User: What is the target?

Reply: It is CusF, a copper/silver efflux protein from Roseiarcus, or possibly one domain of it.

User: Where is the site? Here are the sequences, both numbered sequentially, with no antibody scheme.

Target: MRRLRPVAMAIVALGLATSLAGGQEATSGIFAGHGRVEAVAPGTGALTIVHDDIEGFMPAMEMMYKVKTPDLSRDLRPGDAIDFKIDASTYTVIQVTRVLGAK

Starting nanobody: QVQLQESGGGLVQAGGSLRLSCKASGIAVSSVGVTWYRQAPGKERELVALISRLGSTFTVDSVKGRFTISRDNVQNTVYLEMNNLKPEDTAVYYCNAKDYRLVEEYWGQGTQVTVSS

Here is the predicted structure of the unmutated complex.
């Protein structure tokens, strides 16, 4: 999850229970998404992504996500098409691959 | 200077409704993503609903079907309409605005919602 300021007021990412999670009123699990990088936050590596519908988790929208480690987004630039995986319980990108040749 | 001011909180019976308002100044709500968070005593702050800069919305499953986020660009205000309130919805509700391009965010001061059984 991106923070516009690197302050401790980060988004608390709670997902809704699927049949597996059931608790916490939050979505859990790993979801696959596709989108285009809009911005990469300096320092934290948080990704702003304009993405397609992420079935079962998030509709198509522009959203900032945290990254599990800054290395995941180090080589990404605005305009890159990406496939990615999100941990829904934390709103965190845990895997990202640049899609070459995509529109 | 950017400011967000929440209002509309209060005490309500279970099953009741409230509408929270987040009035912005110093930014246009149409130019940012706006998120409602809540924090109950002793718990971490959690995301409740968001509306993206372009108007797409997301609500967490625990409130889906009960809470609706919306935006009024003329009033420069984002709303959280809360229906069928439950005691577990009791929390301080915070408005947050994110300028995704500049990676800047702003917080309101919070408004208390208390749902009695």
């Amino acid at each position: 999850m991106r923070r516009l300021r690197p302050v401790a007021m980060a988004i608390v990412a709670l997902g809704l229970a699927t049949s597996l999670a059931g608790g916490q009123e939050a979505t859990s699990g790993i979801f696959a998404g596709h989108g285009r990088v809009e911005a990469v936050a300096p320092g934290t590596g948080a990704l702003t992504i304009v993405h397609d519908d992420i079935e079962g988790f998030m509709p198509a929208m522009e959203m900032m996500y945290k990254v599990k480690t800054p290395d995941l987004s180090r080589d990404l630039r605005p305009g890159d098409a990406i496939d990615f995986k999100i941990d829904a319980s934390t709103y965190t990108v845990i895997q990202v691959t640049r899609v070459l040749g995509a529109k | 200077q950017v400011q967000l001011q929440e209002s509309g909180g209060g005490l309500v019976q279970a099953g009741g409704s409230l509408r929270l308002s987040c009035k912005a100044s110093g930014i246009a709500v149409s130019s940012v993503g706006v998120t409602w968070y809540r924090q109950a005593p002793g718990k971490e702050r959690e995301l409740v609903a968001l509306i993206s800069r372009l108007g797409s919305t997301f609500t967490v499953d625990s409130v889906k079907g009960r809470f609706t986020i919306s935006r009024d660009n003329v009033q420069n205000t984002v709303y959280l309409e809360m229906n069928n309130l439950k005691p577990e919805d009791t929390a301080v509700y915070y408005c947050n605005a994110k300028d995704y391009r500049l990676v800047e965010e702003y917080w309101g001061q919070g408004t208390q919602v208390t749902v009695s059984s």

Reply: The site spans target strands around Glu38 to Thr48, Met61 to Met64 and Tyr91, plus loops at Glu25 to Thr27 and Phe57 to Ala60. All structures and outcomes here are computed, and none is measured.

User: Would Glu104Tyr with Glu105Trp be a gain or a loss for binding?

Reply: A predicted loss. Neither CDR3 glutamate has a steady partner, and with two aromatics there the binder finds no reliable placement. The contacts don't explain why.

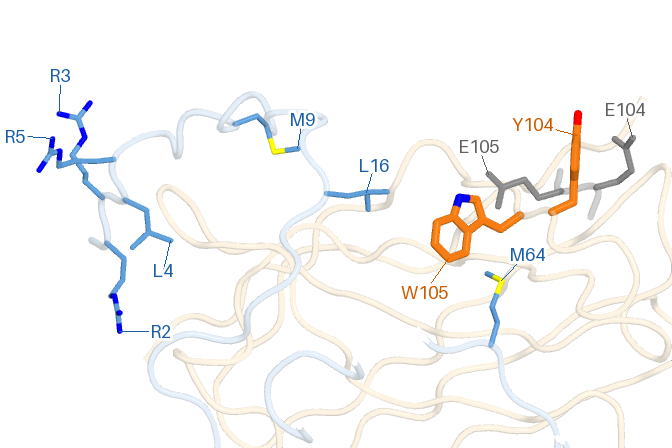
Glu104Tyr and Glu105Trp with target Arg2 to Arg5 and Met64, showing old side chains in gray, new ones in orange and the target in blue. In every panel, a dashed line is a polar contact in that particular model; the description keeps to bonds found in a majority of the models.

User: Do Arg101Leu and Glu104Ile push affinity up or down?

Reply: Up, in the prediction, so this becomes the baseline. Position 101 trades a light touch on target Glu38 for one on Ala39, and Ile104 now grazes target Met64. The binder shifts, and its Arg53 gains a salt bridge to Glu38, which may matter more than either light contact.

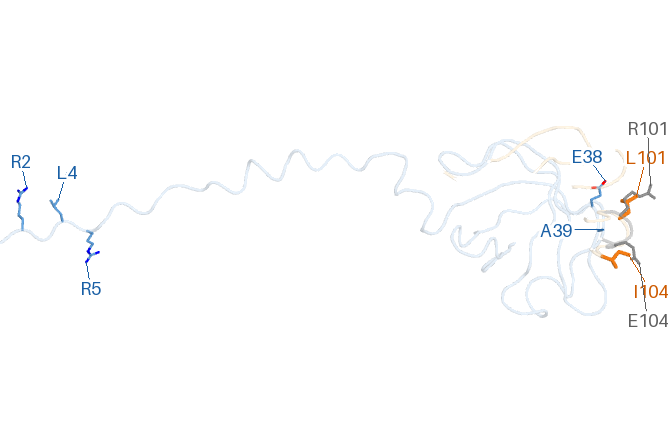
Arg101Leu and Glu104Ile with target Glu38 and Ala39.

User: If we swap in Tyr100Ser and Leu101Tyr, does the binder hold on any differently?

Reply: Yes, its modelled hold is far weaker, with no dependable pose. In CDR3, Tyr100 lies against target Thr48, Glu62 and Met64, while Leu101 only brushes Ala39. Serine probably cannot fill the ring's space, though both mutations may contribute.

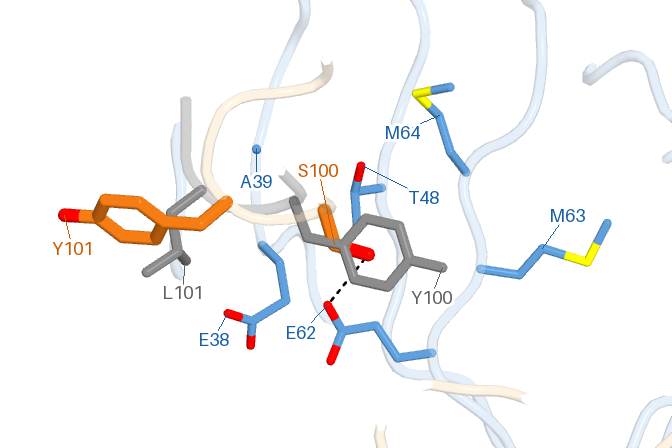
Tyr100Ser and Leu101Tyr with target Ala39, Thr48, Glu62 and Met64.

User: Is Phe58Leu a gain or a loss?

Reply: A large predicted loss. This CDR2 ring nestles among target Phe57, Met58, Met61 and Tyr91, and leucine leaves the pose uncertain. Hydrophobicity alone seems insufficient, so a flat shape may matter.

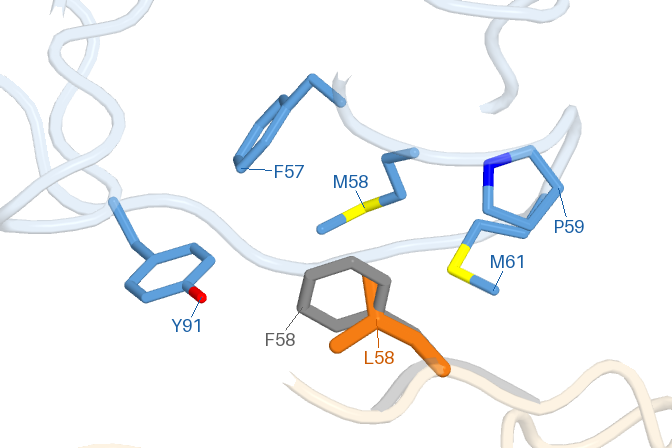
Phe58Leu on the earlier pose, with target Phe57, Met58, Met61 and Tyr91.

User: Which way do Arg53Trp and Val103Gly push affinity?

Reply: Far down, by prediction, with no convincing pose. Tryptophan cannot replace Arg53's salt bridges from CDR2 to target Glu38 and Glu62, and glycine removes the CDR3 side chain resting on target Ala41 and Ala46. Either could be responsible.

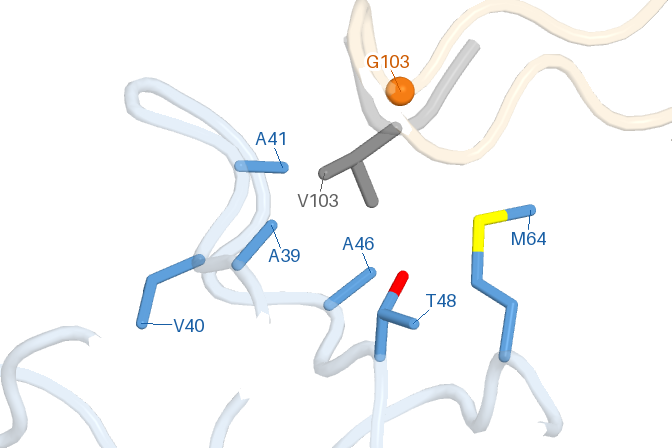
Val103Gly on the earlier pose, with target Ala41 and Ala46.

User: Does the hold change with Arg53His and Val103Gln?

Reply: Yes, it is expected to weaken greatly, and the binder again fails to settle. Histidine is shorter than arginine and mostly neutral, a poor match for the target's two glutamates, while glutamine brings a polar group to its alanine patch.

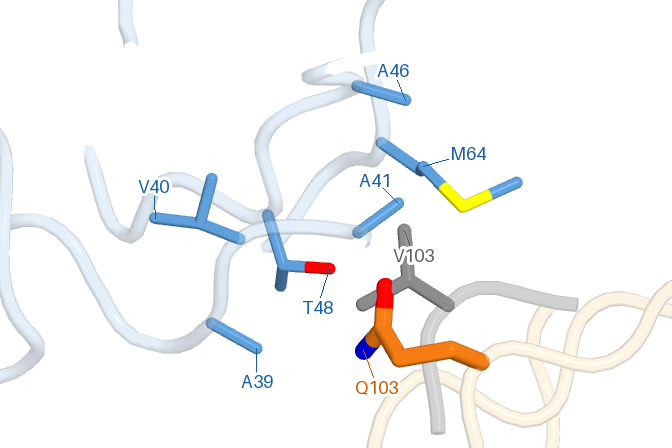
Val103Gln on the earlier pose, with target Ala39 to Ala41 and Ala46.

User: Would Leu54Val with Ile104Val be a gain or a loss?

Reply: Neither one, as modelled, so the baseline stays. Position 54 in CDR2 gives up a faint contact with target Glu62, and 104 still skims target Met64. Both appear peripheral.

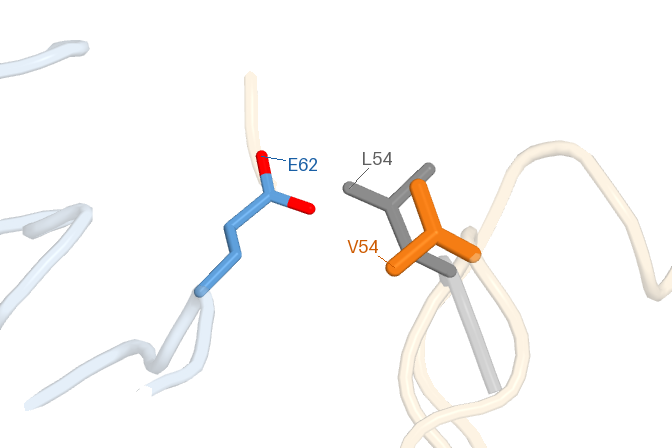
Leu54Val with target Glu62.

User: What's your opinion of Leu50Asp with Phe58Pro: up or down?

Reply: Down, the prediction says. In CDR2, Leu50 covers target Met61 and Met63, but aspartate keeps only Met61. Proline meets target Pro59 and Met61, losing Phe57, Met58 and Tyr91. The binder shifts and gains contacts through its Leu47 and Lys98, apparently too little to repay the lost nonpolar packing.

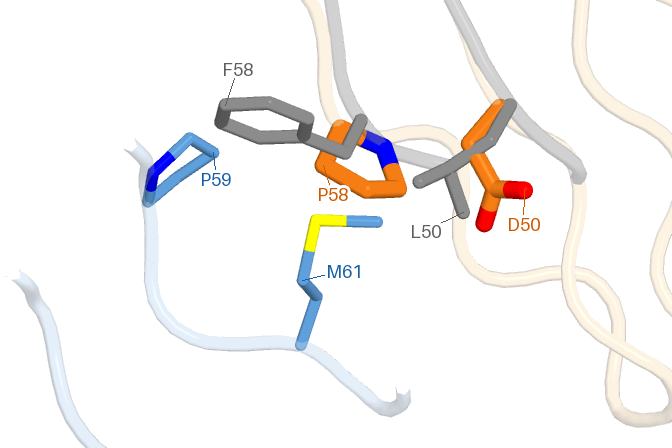
Leu50Asp and Phe58Pro with target Pro59 and Met61, the old binder laid onto the new pose.

User: Does the binder hold differently with Phe58Tyr and Glu105Leu?

Reply: Yes, it is predicted to lose much of its hold, with no trustworthy pose. The added hydroxyl may crowd the pocket by target Met58 and Tyr91. Glu105 has no steady contact to lose, but its replacement could still contribute.

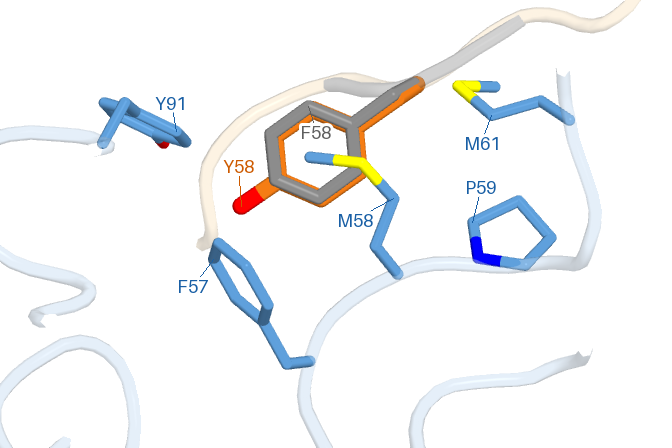
Phe58Tyr on the earlier pose, with target Phe57, Met58, Met61 and Tyr91.

User: Are Ser52Asp and Phe58His a gain or a loss?

Reply: A computed gain, and both carry forward. Ser52 in CDR2 hardly reaches target Glu62, whereas aspartate hydrogen-bonds to its backbone and packs against it and Met61. Histidine keeps the ring's contacts and adds hydrogen bonds to target Tyr91 and the Phe57 backbone. Binder Ser56 also bonds to the target's Ala60 backbone. These polar anchors plausibly help, though the mutations' shares are unknown.

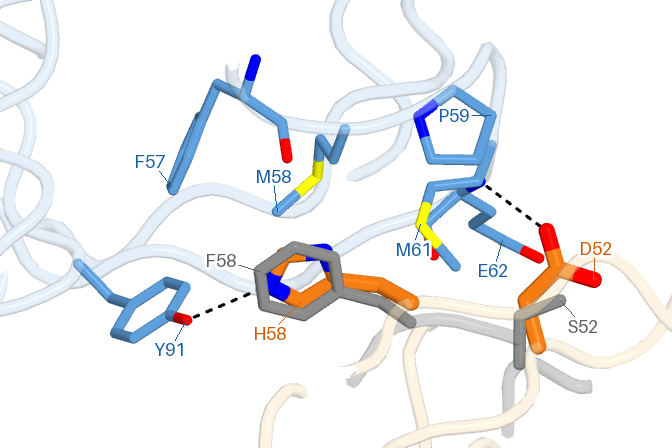
Ser52Asp and Phe58His with target Phe57, Met61, Glu62 and Tyr91.

User: Does Ser56Asp send affinity up or down?

Reply: Down, as computed. This CDR2 position still touches target Met61 but loses its bond to Ala60. Binder His58 also leaves target Phe57, and binder Tyr100 loses a hydrogen bond to the Glu62 backbone. A second negative charge near binder Asp52 may be unwelcome.

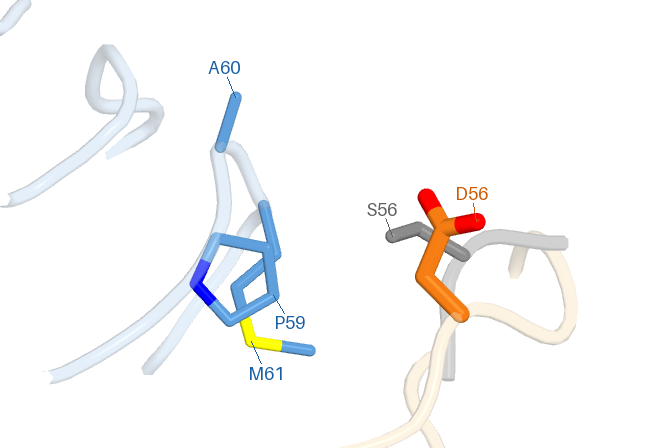
Ser56Asp with target Pro59, Ala60 and Met61.

User: With Leu50Asn and Tyr100Arg, is the hold any different?

Reply: Yes, the modelled hold weakens. Asparagine keeps target Met63 but loses Met61. Arginine retains a backbone bond to target Thr48, yet gives up tyrosine's packing on Thr48 and Glu62 to Met64. It bridges to target Glu38 as binder Arg53 lets go, so that bridge merely changes hands in the shifted pose.

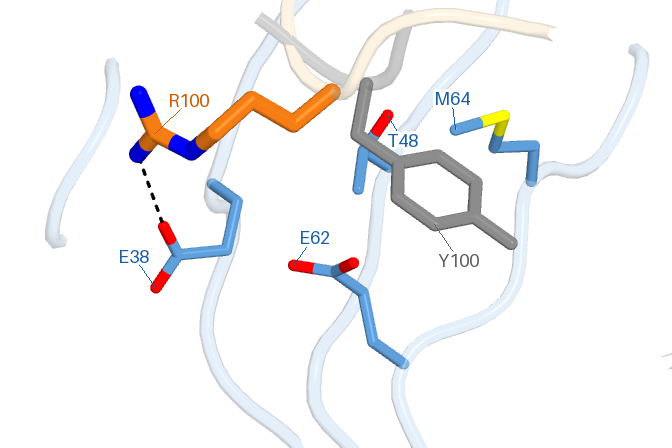
Tyr100Arg with target Glu38, Thr48, Glu62 and Met64, the old binder laid onto the new pose.

User: Would Lys98Gln be a gain or a loss?

Reply: A predicted gain, giving a new baseline. Both side chains lie against target Met64 from CDR3, and binder Tyr100 leaves that methionine as the pose shifts. A neutral residue may suit this nonpolar neighbour better, but the contacts don't establish that.

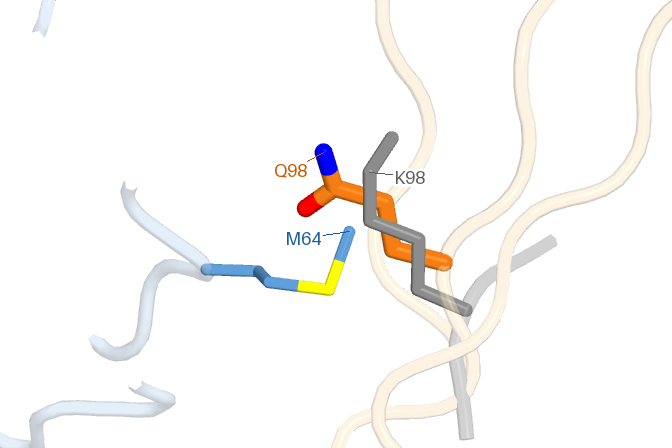
Lys98Gln with target Met64.

User: Do Asp52Thr and Val103Phe move affinity up or down?

Reply: Sharply down, in the prediction. Threonine keeps target Met61 but loses the Glu62 backbone bond. Phenylalanine meets the same target residues as valine: Ala39 to Ala41, Ala46 and Met64. Its bulk may drive the accompanying shift, in which binder Ser56 and His58 both lose contacts.

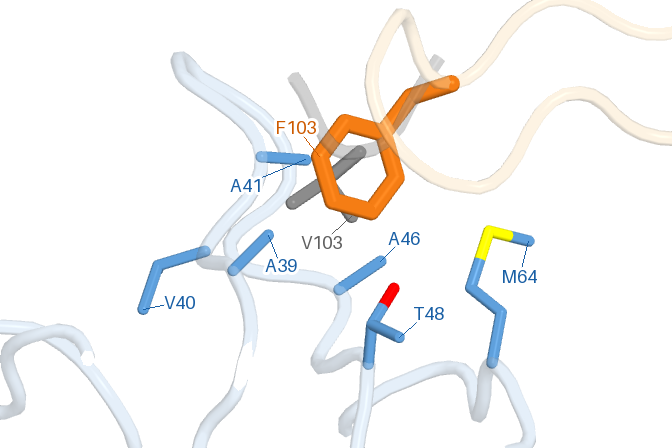
Val103Phe with target Ala39 to Ala41, Ala46 and Met64.

User: If we swap in Asp52Leu and Leu101Pro, does the hold change?

Reply: Yes, it is expected to be far weaker, with no clear pose. Leucine cannot make aspartate's bond to the target's Glu62 backbone. Proline replaces a leucine now resting on target Glu38 and could distort CDR3.

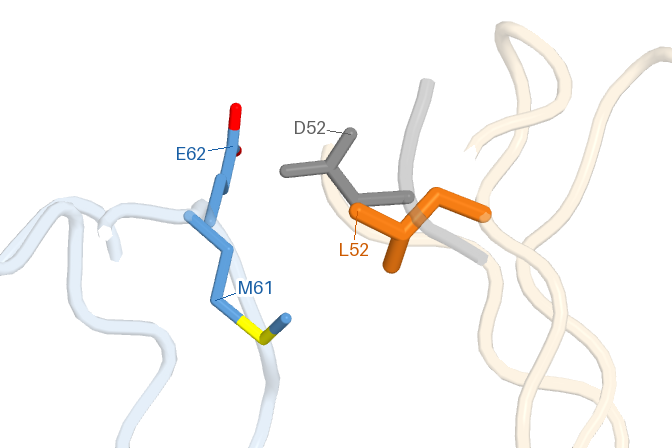
Asp52Leu with target Met61 and Glu62.

User: Are Ala28Ile and Ser56Val a gain or a loss?

Reply: A modelled gain, and both join the baseline. Position 28 in CDR1 has no steady contact either way. Valine gives up the bond to target Ala60 but adds Pro59 to its Met61 packing as the pose shifts. That nonpolar fit is the likelier cause, though it isn't isolated.

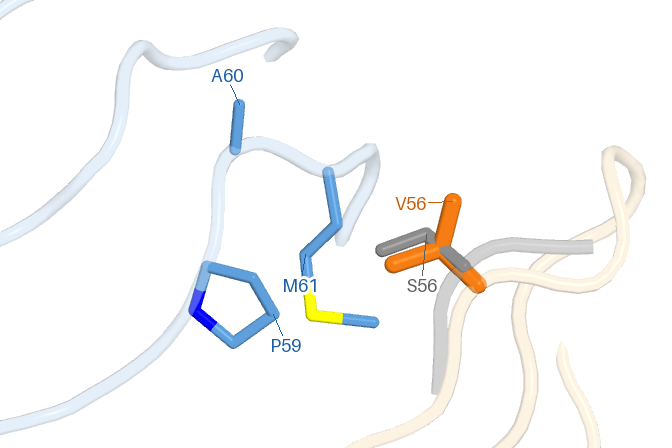
Ser56Val with target Pro59, Ala60 and Met61.

User: Do Tyr100Ala and Leu101Lys push affinity up or down?

Reply: Far down, as predicted. Tyrosine packs against target Thr48, Glu62 and Met63 and makes two hydrogen bonds, whereas alanine only grazes the surface. Lysine forms no salt bridge with target Glu38 and loses leucine's packing there. The binder shifts, probably for want of the ring.

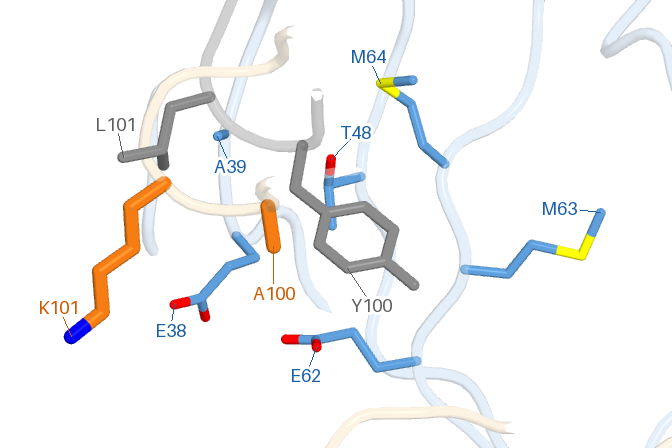
Tyr100Ala and Leu101Lys with target Glu38, Thr48, Glu62 and Met63.

User: Which design comes out best?

Reply: The one carrying Ala28Ile, Ser52Asp, Ser56Val, Phe58His, Lys98Gln, Arg101Leu and Glu104Ile. Its predicted binding is far better than the start's, with a confidently modelled interface.

Final nanobody: QVQLQESGGGLVQAGGSLRLSCKASGIIVSSVGVTWYRQAPGKERELVALIDRLGVTHTVDSVKGRFTISRDNVQNTVYLEMNNLKPEDTAVYYCNAQDYLLVIEYWGQGTQVTVSS

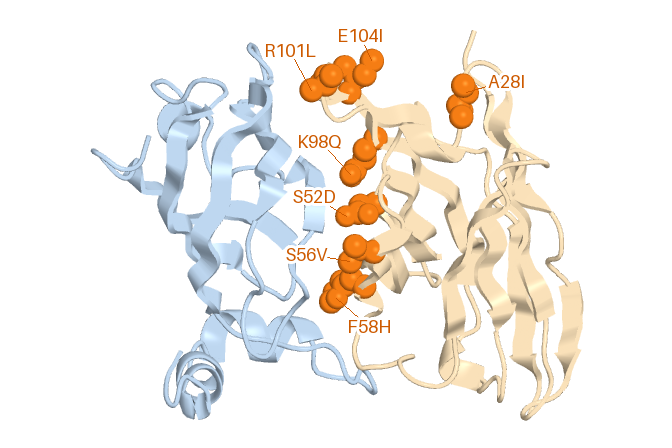
The final complex, target pale blue and binder pale orange, with changed side chains as orange spheres.

User: So what does this target want?

Reply: The predictions favor nonpolar cover for its methionine-rich surface, with a few polar anchors. In CDR2, that means Leu50 on target Met61 and Met63, Val56 on Pro59 and Met61, and a compact, hydrogen-bonding ring, His58, by Tyr91. Binder Asp52 bonds to the target's Glu62 backbone, and Arg53 pairs with Glu38 and Glu62.

In CDR3, they favor neutral Gln98 by target Met64, aromatic Tyr100 across Thr48, Glu62 and Met63, Leu101 against Glu38, and modest-sized Val103 on the alanine patch.

They argue against leucine at binder position 58, aspartate at 56 and aromatics at both 104 and 105. Replacing Leu50, Asp52, Arg53, Tyr100 or Val103 also looks risky, though that evidence comes entirely from paired mutations.